The binder covered a patch of the bacterial T6SS immunity protein Tdi1 C-terminal domain-containing protein where a helix runs beside short strands and loops, forming a hydrophobic surface edged with charged side chains.

Target sequence: MTLNDLTVDFSHVEREKLLSSWIWLIGERKLPILISSSGDAFVQDIDDGSISFLDTGSPTLDVVASSYDEFSSLLSNKEFVVNYLAVAMVGDLIQSGKKLKSGEIYSLIKPCALGGEYSFDNIEPCDVDVHFSILGQLTERVCQLPQGA

Starting minibinder, 92 residues: SSKKERLRRWVRNNHKRILDEFGIDDDDVVDEALEYFLQGDYEKVIDVLLEKALEKLKEDGEDSEFGIEMLELEVEYYVKRIVKMYFKKKNQ

In silico complex, binder last:
């Protein structure tokens, strides 16, 4: 299993539009630089160059590096890659025969925001744009509910 | 009709458990939703499916204000996701 198995080619989607449904959490000043096969994103702040991790399931946005050079070094760190790119989960899904086409991610059918859990029968390949667009819209509305905020 | 039948098979093959979760086992309800889908009227797809899902929610005694609001979000999510997945698959 290689880094290509852990990341998603999003060249078929405009970089400025991929995370448009997540602006409510990430703001308008961050752009995707790497998309995980597990449906999360690393984004770079266009003002200060810092890199943040968008966990779409929580959801959370946390700074992980102060620069691209620091982030690039983290991609050589085994513990960082295992944890942030979900190596164990992706490996299990590939072994189960669920292979991604170019531009697809492993998406929860019933997302965490709706009470879904990580399991083989709740995960399917999904176009990266569909995943981020629809999940971003749902998650925003769930976070606005009195009990879900 | 042939397009509708291919869409029905795609939904049954890929999303049957979601329909079962909503208690949508009535072929007439599914057929009505698919007609609206083919017309591009996705709000009516949501309305048809939600009406049926609300009946089940009420029968199960889970029709609190929160339960209804969550069900509305859930039905809208699945319909929008299915719609986008279908058109991405079609354009591949």
């Amino acid at each position: 299993m290689t880094l290509n198995d852990l990341t998603v080619d999003f060249s078929h989607v405009e970089r400025e539009k991929l995370l448009s449904s997540w602006i409510w959490l990430i703001g308008e000043r961050k752009l995707p630089i790497l998309i995980s096969s597990s449906g999360d994103a690393f984004v770079q702040d266009i003002d200060d160059g810092s890199i943040s991790f968008l966990d779409t399931g929580s959801p959370t946005l946390d700074v992980v590096a102060s620069s691209y050079d620091e982030f690039s070094s983290l991609l050589s760190n085994k513990e960082f890659v295992v944890n942030y790119l979900a190596v164990a989960m992706v490996g299990d899904l590939i072994q189960s025969g669920k292979k991604l086409k170019s531009g697809e991610i492993y998406s929860l059918i019933k997302p965490c925001a709706l009470g879904g859990e990580y399991s083989f029968d709740n995960i399917e390949p999904c176009d990266v744009d569909v995943h981020f667009s629809i999940l971003g819209q749902l998650t925003e509305r769930v976070c606005q509910l009195p009990q879900g905020a | 009709s042939s397009k509708k039948e291919r869409l029905r098979r795609w939904v049954r093959n890929n999303h049957k458990r979601i329909l079962d979760e909503f208690g949508i086992d009535d072929d007439d309800v599914v057929d009505e939703a698919l007609e609206y889908f083919l017309q591009g009227d996705y709000e009516k797809v949501i309305d048809v499916l939600l009406e049926k899902a609300l009946e089940k929610l009420k029968e199960d005694g889970e029709d609190s204000e929160f339960g209804i609001e969550m069900l509305e979000l859930e039905v809208e999510y699945y319909v929008k996701r299915i719609v986008k997945m279908y058109f991405k698959k079609k354009n591949q």

All structures and outcomes here were computed by a predictive model, and none was measured in an assay.

The binder's fourth helix supplied most of the interface. Its Tyr77 lay against target Pro111, Leu114, Ile134 and Leu138 and hydrogen-bonded to the backbone of Ile109. Binder Glu74, together with Glu21 from the first helix, paired with target Lys110. This design served as the initial baseline.

Lys88→Arg, near the end of the fourth helix, was predicted to weaken binding. The lysine had rested against target Asp127 and Val130 and formed a salt bridge with Asp129. Arginine paired with both aspartates but left Val130, suggesting that added charge pairing did not repay the lost nonpolar contact.

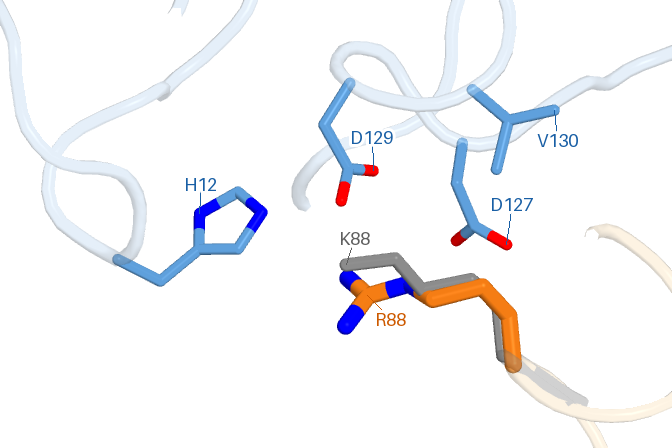
Lys88→Arg near target Asp127, Asp129 and Val130, with the old side chain gray, the new one orange and target residues blue. Each close-up shows one of several predicted models, with close polar atoms joined by dashes; some don't hold up in repeat predictions, and the text doesn't count them.

Arg17→Gly with Leu73→Phe was computed to be highly unfavorable. In the baseline, Arg17 on the first helix hydrogen-bonded to the backbone of target Asp121, and Leu73 on the fourth lay against target Arg141 and Leu145. The mutant could not be placed reliably on the target, so this pair alone did not show which mutation was responsible.

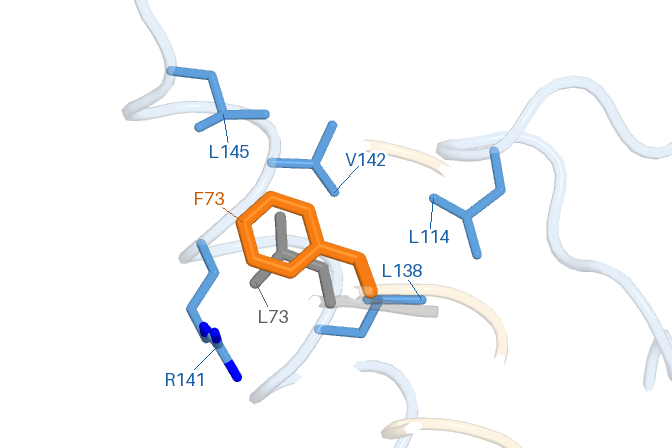
Leu73→Phe with target Leu114, Leu138, Arg141, Val142 and Leu145.

With Arg17→Glu and Lys80→Glu, predicted affinity was lower. Glu17 made no lasting contact. On the fourth helix, Lys80 had only grazed target Ile134 and Gln137, whereas Glu80 settled against Ile134. Binder Tyr77 also lost its hydrogen bond to target Ile109. Either charge reversal could have contributed.

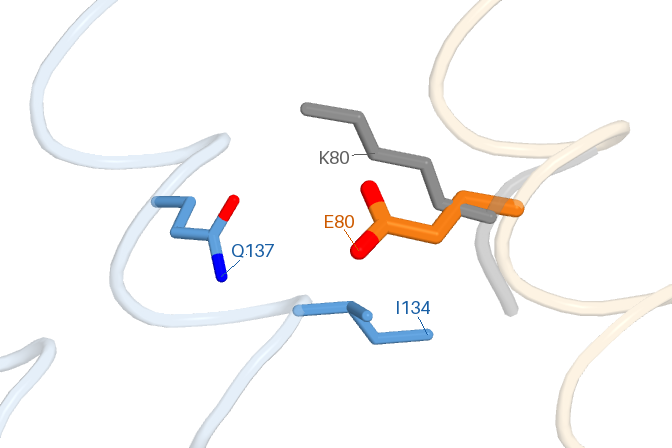
Lys80→Glu beside target Ile134 and Gln137.

Tyr77→Glu was predicted to be severely damaging, and no dependable bound arrangement emerged. Tyrosine had offered a ring to the target's cluster of Pro111, Leu114, Ile134 and Leu138, along with a hydrogen bond to the backbone. A shorter, charged glutamate probably could neither fill that space nor tolerate burial there.

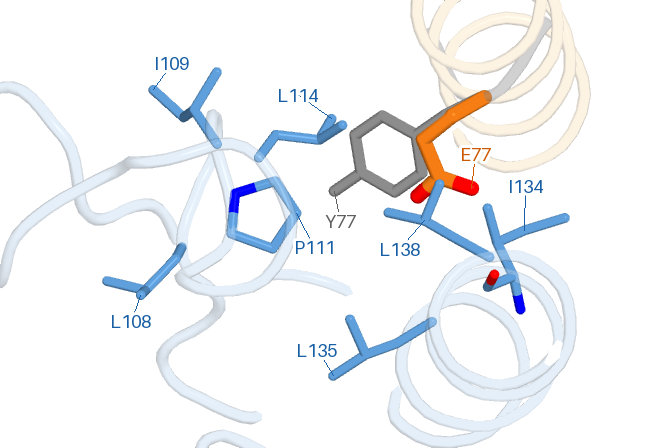
Tyr77→Glu laid onto the earlier design's pose, among target Ile109, Pro111, Leu114, Ile134 and Leu138.

Lys80→Ala was computed to be unfavorable. Lysine had brushed target Ile134 and Gln137, and alanine kept only a faint touch on Ile134. Such marginal contacts did not readily explain the loss.

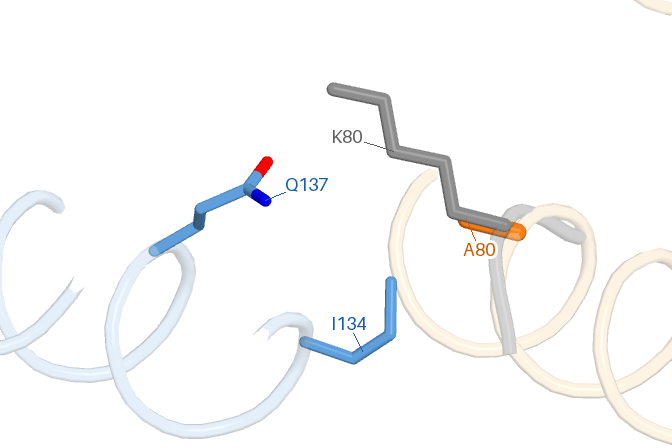
Lys80→Ala beside target Ile134 and Gln137.

Leu73→Phe alone was predicted to weaken binding greatly. The ring kept leucine's contacts with target Arg141 and Leu145 and also reached Leu138 and Val142. Although binder Met70 and Glu74 gained contacts too, Tyr77 lost its hydrogen bond to target Ile109 and its packing against Leu114. The extra bulk seemed to unseat the tyrosine one helical turn away, and it may have been enough to account for the earlier result with Arg17→Gly.

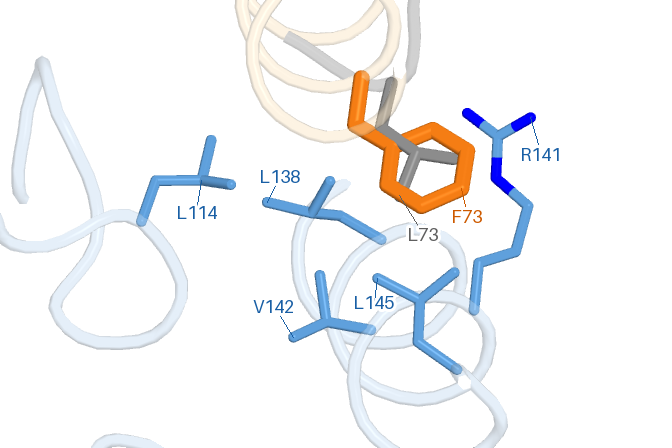
Leu73→Phe among target Leu114, Leu138, Arg141, Val142 and Leu145.

Arg12→Tyr together with Glu69→Leu was predicted to be advantageous. Position 12, on the first helix, had no stable target contact before or after. On the fourth helix, Glu69 had lain against target Leu145, which Leu69 only skimmed. Binder Met70 gained contact with target Leu114, while Met85 eased away from target Glu124. Leucine may have suited its hydrophobic neighbor better than a carboxylate did, but neither mutation was tested alone. Both were carried into the new baseline.

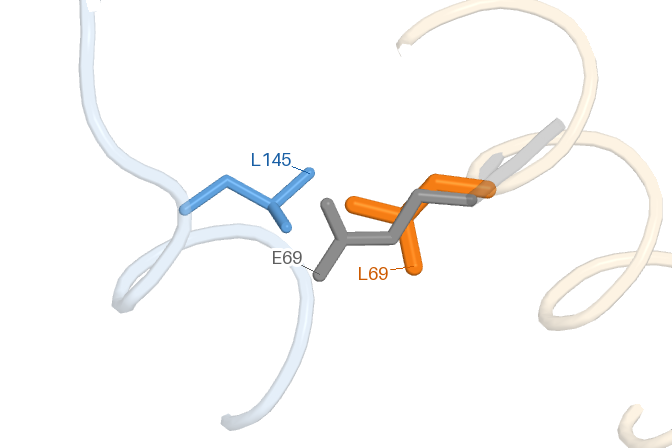
Glu69→Leu next to target Leu145.

Phe66→Arg, early in the fourth helix, was predicted to be tolerated, with little change either way. Phenylalanine lightly touched target Leu145 in this baseline. Arginine packed against it and hydrogen-bonded to the backbone of Pro146, and binder Met70 reached target Val142 and Leu145. The added contacts brought no clear benefit, and Phe66 stayed.

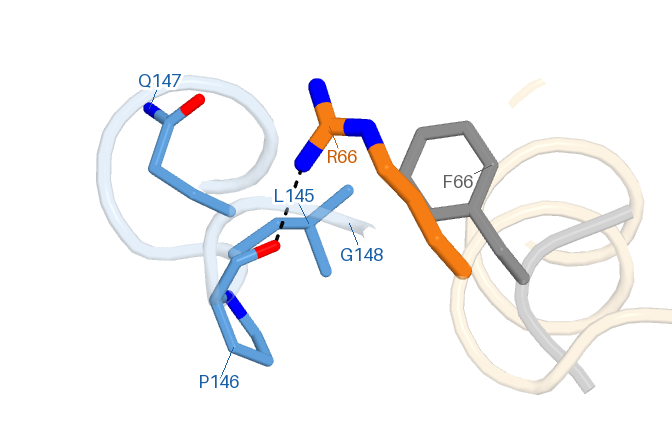
Phe66→Arg alongside target Leu145, Pro146, Gln147 and Gly148.

Arg17→Phe left predicted affinity about the same. Arginine had hydrogen-bonded to the target's Asp121 backbone and to Asn122. Phenylalanine instead leaned on target Ile109, which binder Ile18 ceased to contact, while binder Phe66 closed onto target Leu145. Nonpolar packing apparently offset the lost polar bonds. The baseline kept its arginine.

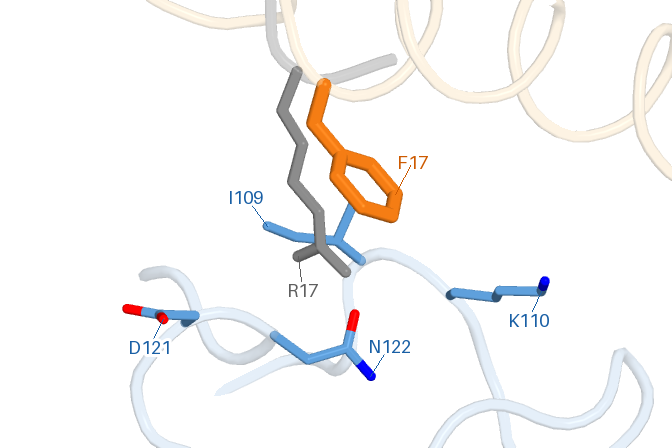
Arg17→Phe with target Ile109, Lys110, Asp121 and Asn122.

Met85→Val, late in the fourth helix, was predicted to be damaging. Methionine had grazed target Glu124, Pro125 and Val130, but valine reached only Val130. Binder Tyr77 lost a hydrogen bond that it made in this baseline to the backbone of target Leu108, and binder Lys80 came close to the similarly charged target Arg141. The shorter side chain may have let the helix shift.

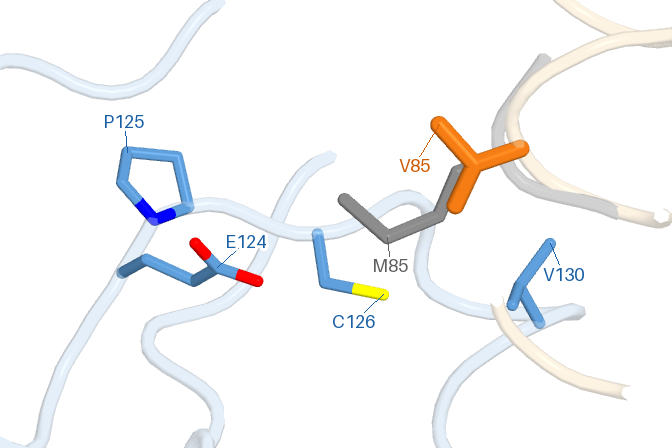
Met85→Val near target Glu124, Pro125, Cys126 and Val130.

Met85→Ile was computed to be roughly neutral. Isoleucine retained light contact with target Glu124 as well as Val130, and binder Met70 gained contact with target Leu145. Since isoleucine and valine both branch at the beta carbon, valine's problem was more likely reach than branching. Met85 remained in the baseline.

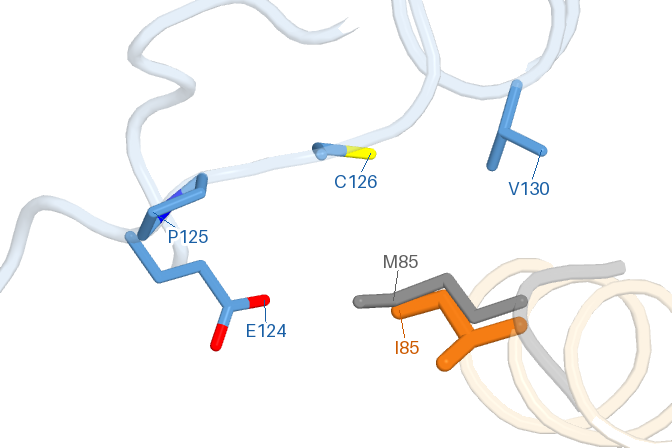
Met85→Ile near target Glu124, Pro125, Cys126 and Val130.

For Tyr78→Ile with Arg81→Phe, both on the fourth helix, predicted affinity was far lower. Tyr78 had covered target Ile109 and Lys110, whereas isoleucine found no steady partner. Arg81 had hydrogen-bonded to target Ser107 and paired with Glu124. Phenylalanine could do neither and lay against Cys126 and Val130. The salt bridge from binder Glu74 to target Lys110 also disappeared, as did Tyr77's bond to target Leu108. New contacts from binder Lys84 and Met85 apparently could not replace this polar network, though each mutation's share remained unknown.

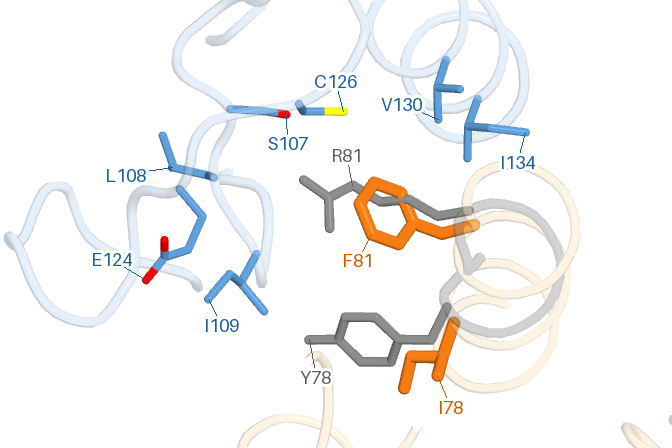
Tyr78→Ile and Arg81→Phe with target Ser107, Ile109, Glu124, Cys126 and Val130.

Arg17→Glu with Lys80→Gln was computed to be strongly unfavorable. Glu17 gave up arginine's bonds to target Asp121 and Asn122, while Gln80 brushed target Ile134 and Gln137 much as lysine had. Binder Tyr77 again lost its bond to target Leu108. A glutamate near the acidic Asp121 was a plausible liability, but replacing Lys80 with alanine had also been costly, so both changes may have mattered.

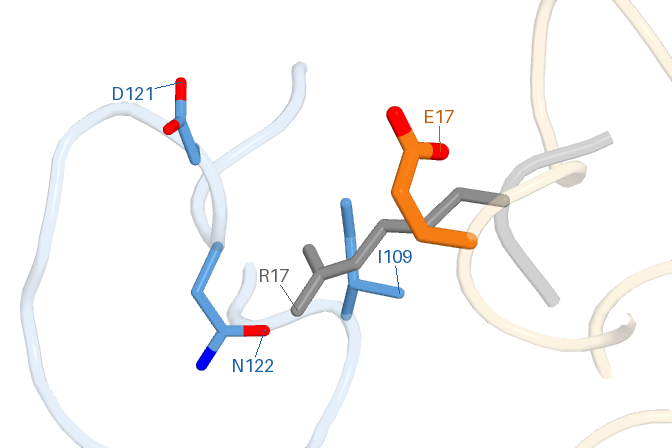
Arg17→Glu with target Ile109, Asp121 and Asn122.

Arg17→Leu was predicted to weaken binding. Leucine made only glancing contact with target Asp121, and binder Tyr77's bond to target Leu108 was lost. Leucine supplied neither arginine's hydrogen bonds nor phenylalanine's packing on target Ile109, which suggested that hydrophobicity alone was not enough here.

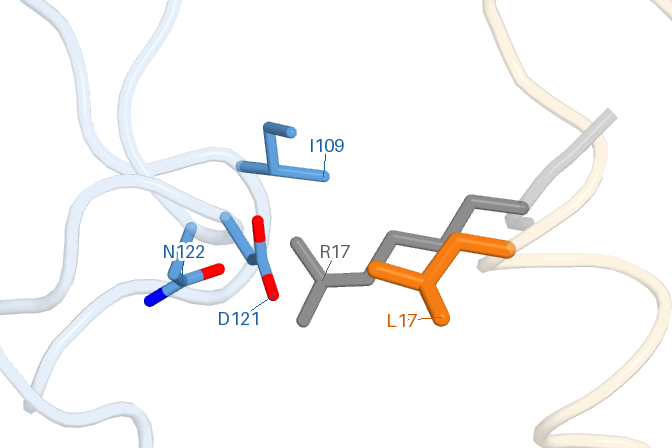
Arg17→Leu with target Ile109, Asp121 and Asn122.

Lys4→Glu, near the start of the first helix, was predicted to strengthen binding. Neither side chain made steady contact with the target. Elsewhere, binder Arg17 exchanged its bond to target Asp121 for a salt bridge with Glu124 and packing on Ile109. Binder Ile18 left Ile109, and Phe66 settled against target Leu145. The effect was presumably indirect, and the contacts did not reveal how it arose. This mutant became the baseline.

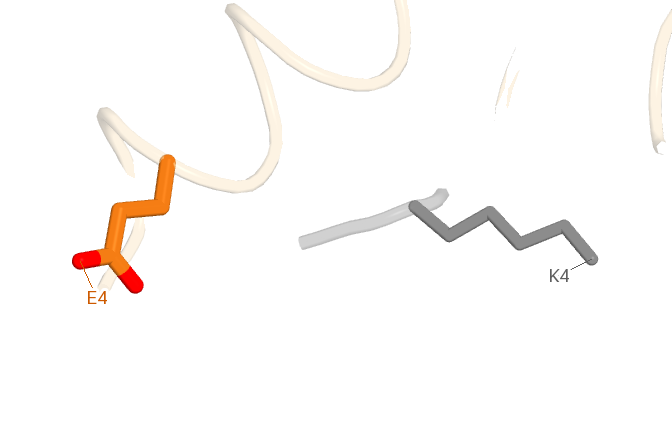
Lys4→Glu with the old binder laid onto the new pose and no target residue near enough to draw.

The best design overall thus carried Lys4→Glu, Arg12→Tyr and Glu69→Leu. Its interface was modelled with confidence, and its predicted binding was far better than that of the starting design.

Final sequence: SSKEERLRRWVYNNHKRILDEFGIDDDDVVDEALEYFLQGDYEKVIDVLLEKALEKLKEDGEDSEFGILMLELEVEYYVKRIVKMYFKKKNQ

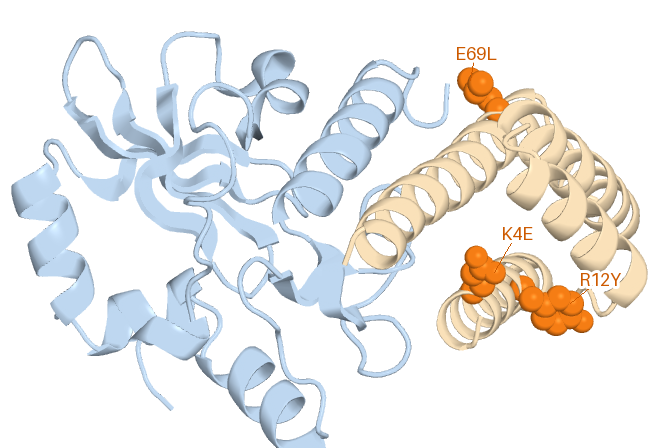
The whole final complex, with the target pale blue, the binder pale orange and the side chains that differ from the start as orange spheres.

Taken together, the predictions favored a binder helix with tyrosine at 77, its ring in the target's hydrophobic cluster and hydrogen bonds reaching the backbone of Leu108 and Ile109. Many unfavorable mutants lost one of those bonds. Around this anchor, the best design matched the target's charges: binder Glu21 and Glu74 met target Lys110, Arg17 and Arg81 met target Glu124, and Lys88 met target Asp129 while also covering Val130. Nonpolar side chains at binder positions 66, 69, 70 and 73 gathered around target Leu145, and binder Lys84 lay across target Val130 and Ile134.

The predictions allowed arginine at 66, phenylalanine at 17 and isoleucine at 85. They disfavored glutamate at 77, a bulky phenylalanine in place of Leu73, and the joint replacement of Tyr78 and Arg81, as well as leucine at 17, alanine at 80, valine at 85, arginine at 88, and removing the positive charges at 17 and 80 together.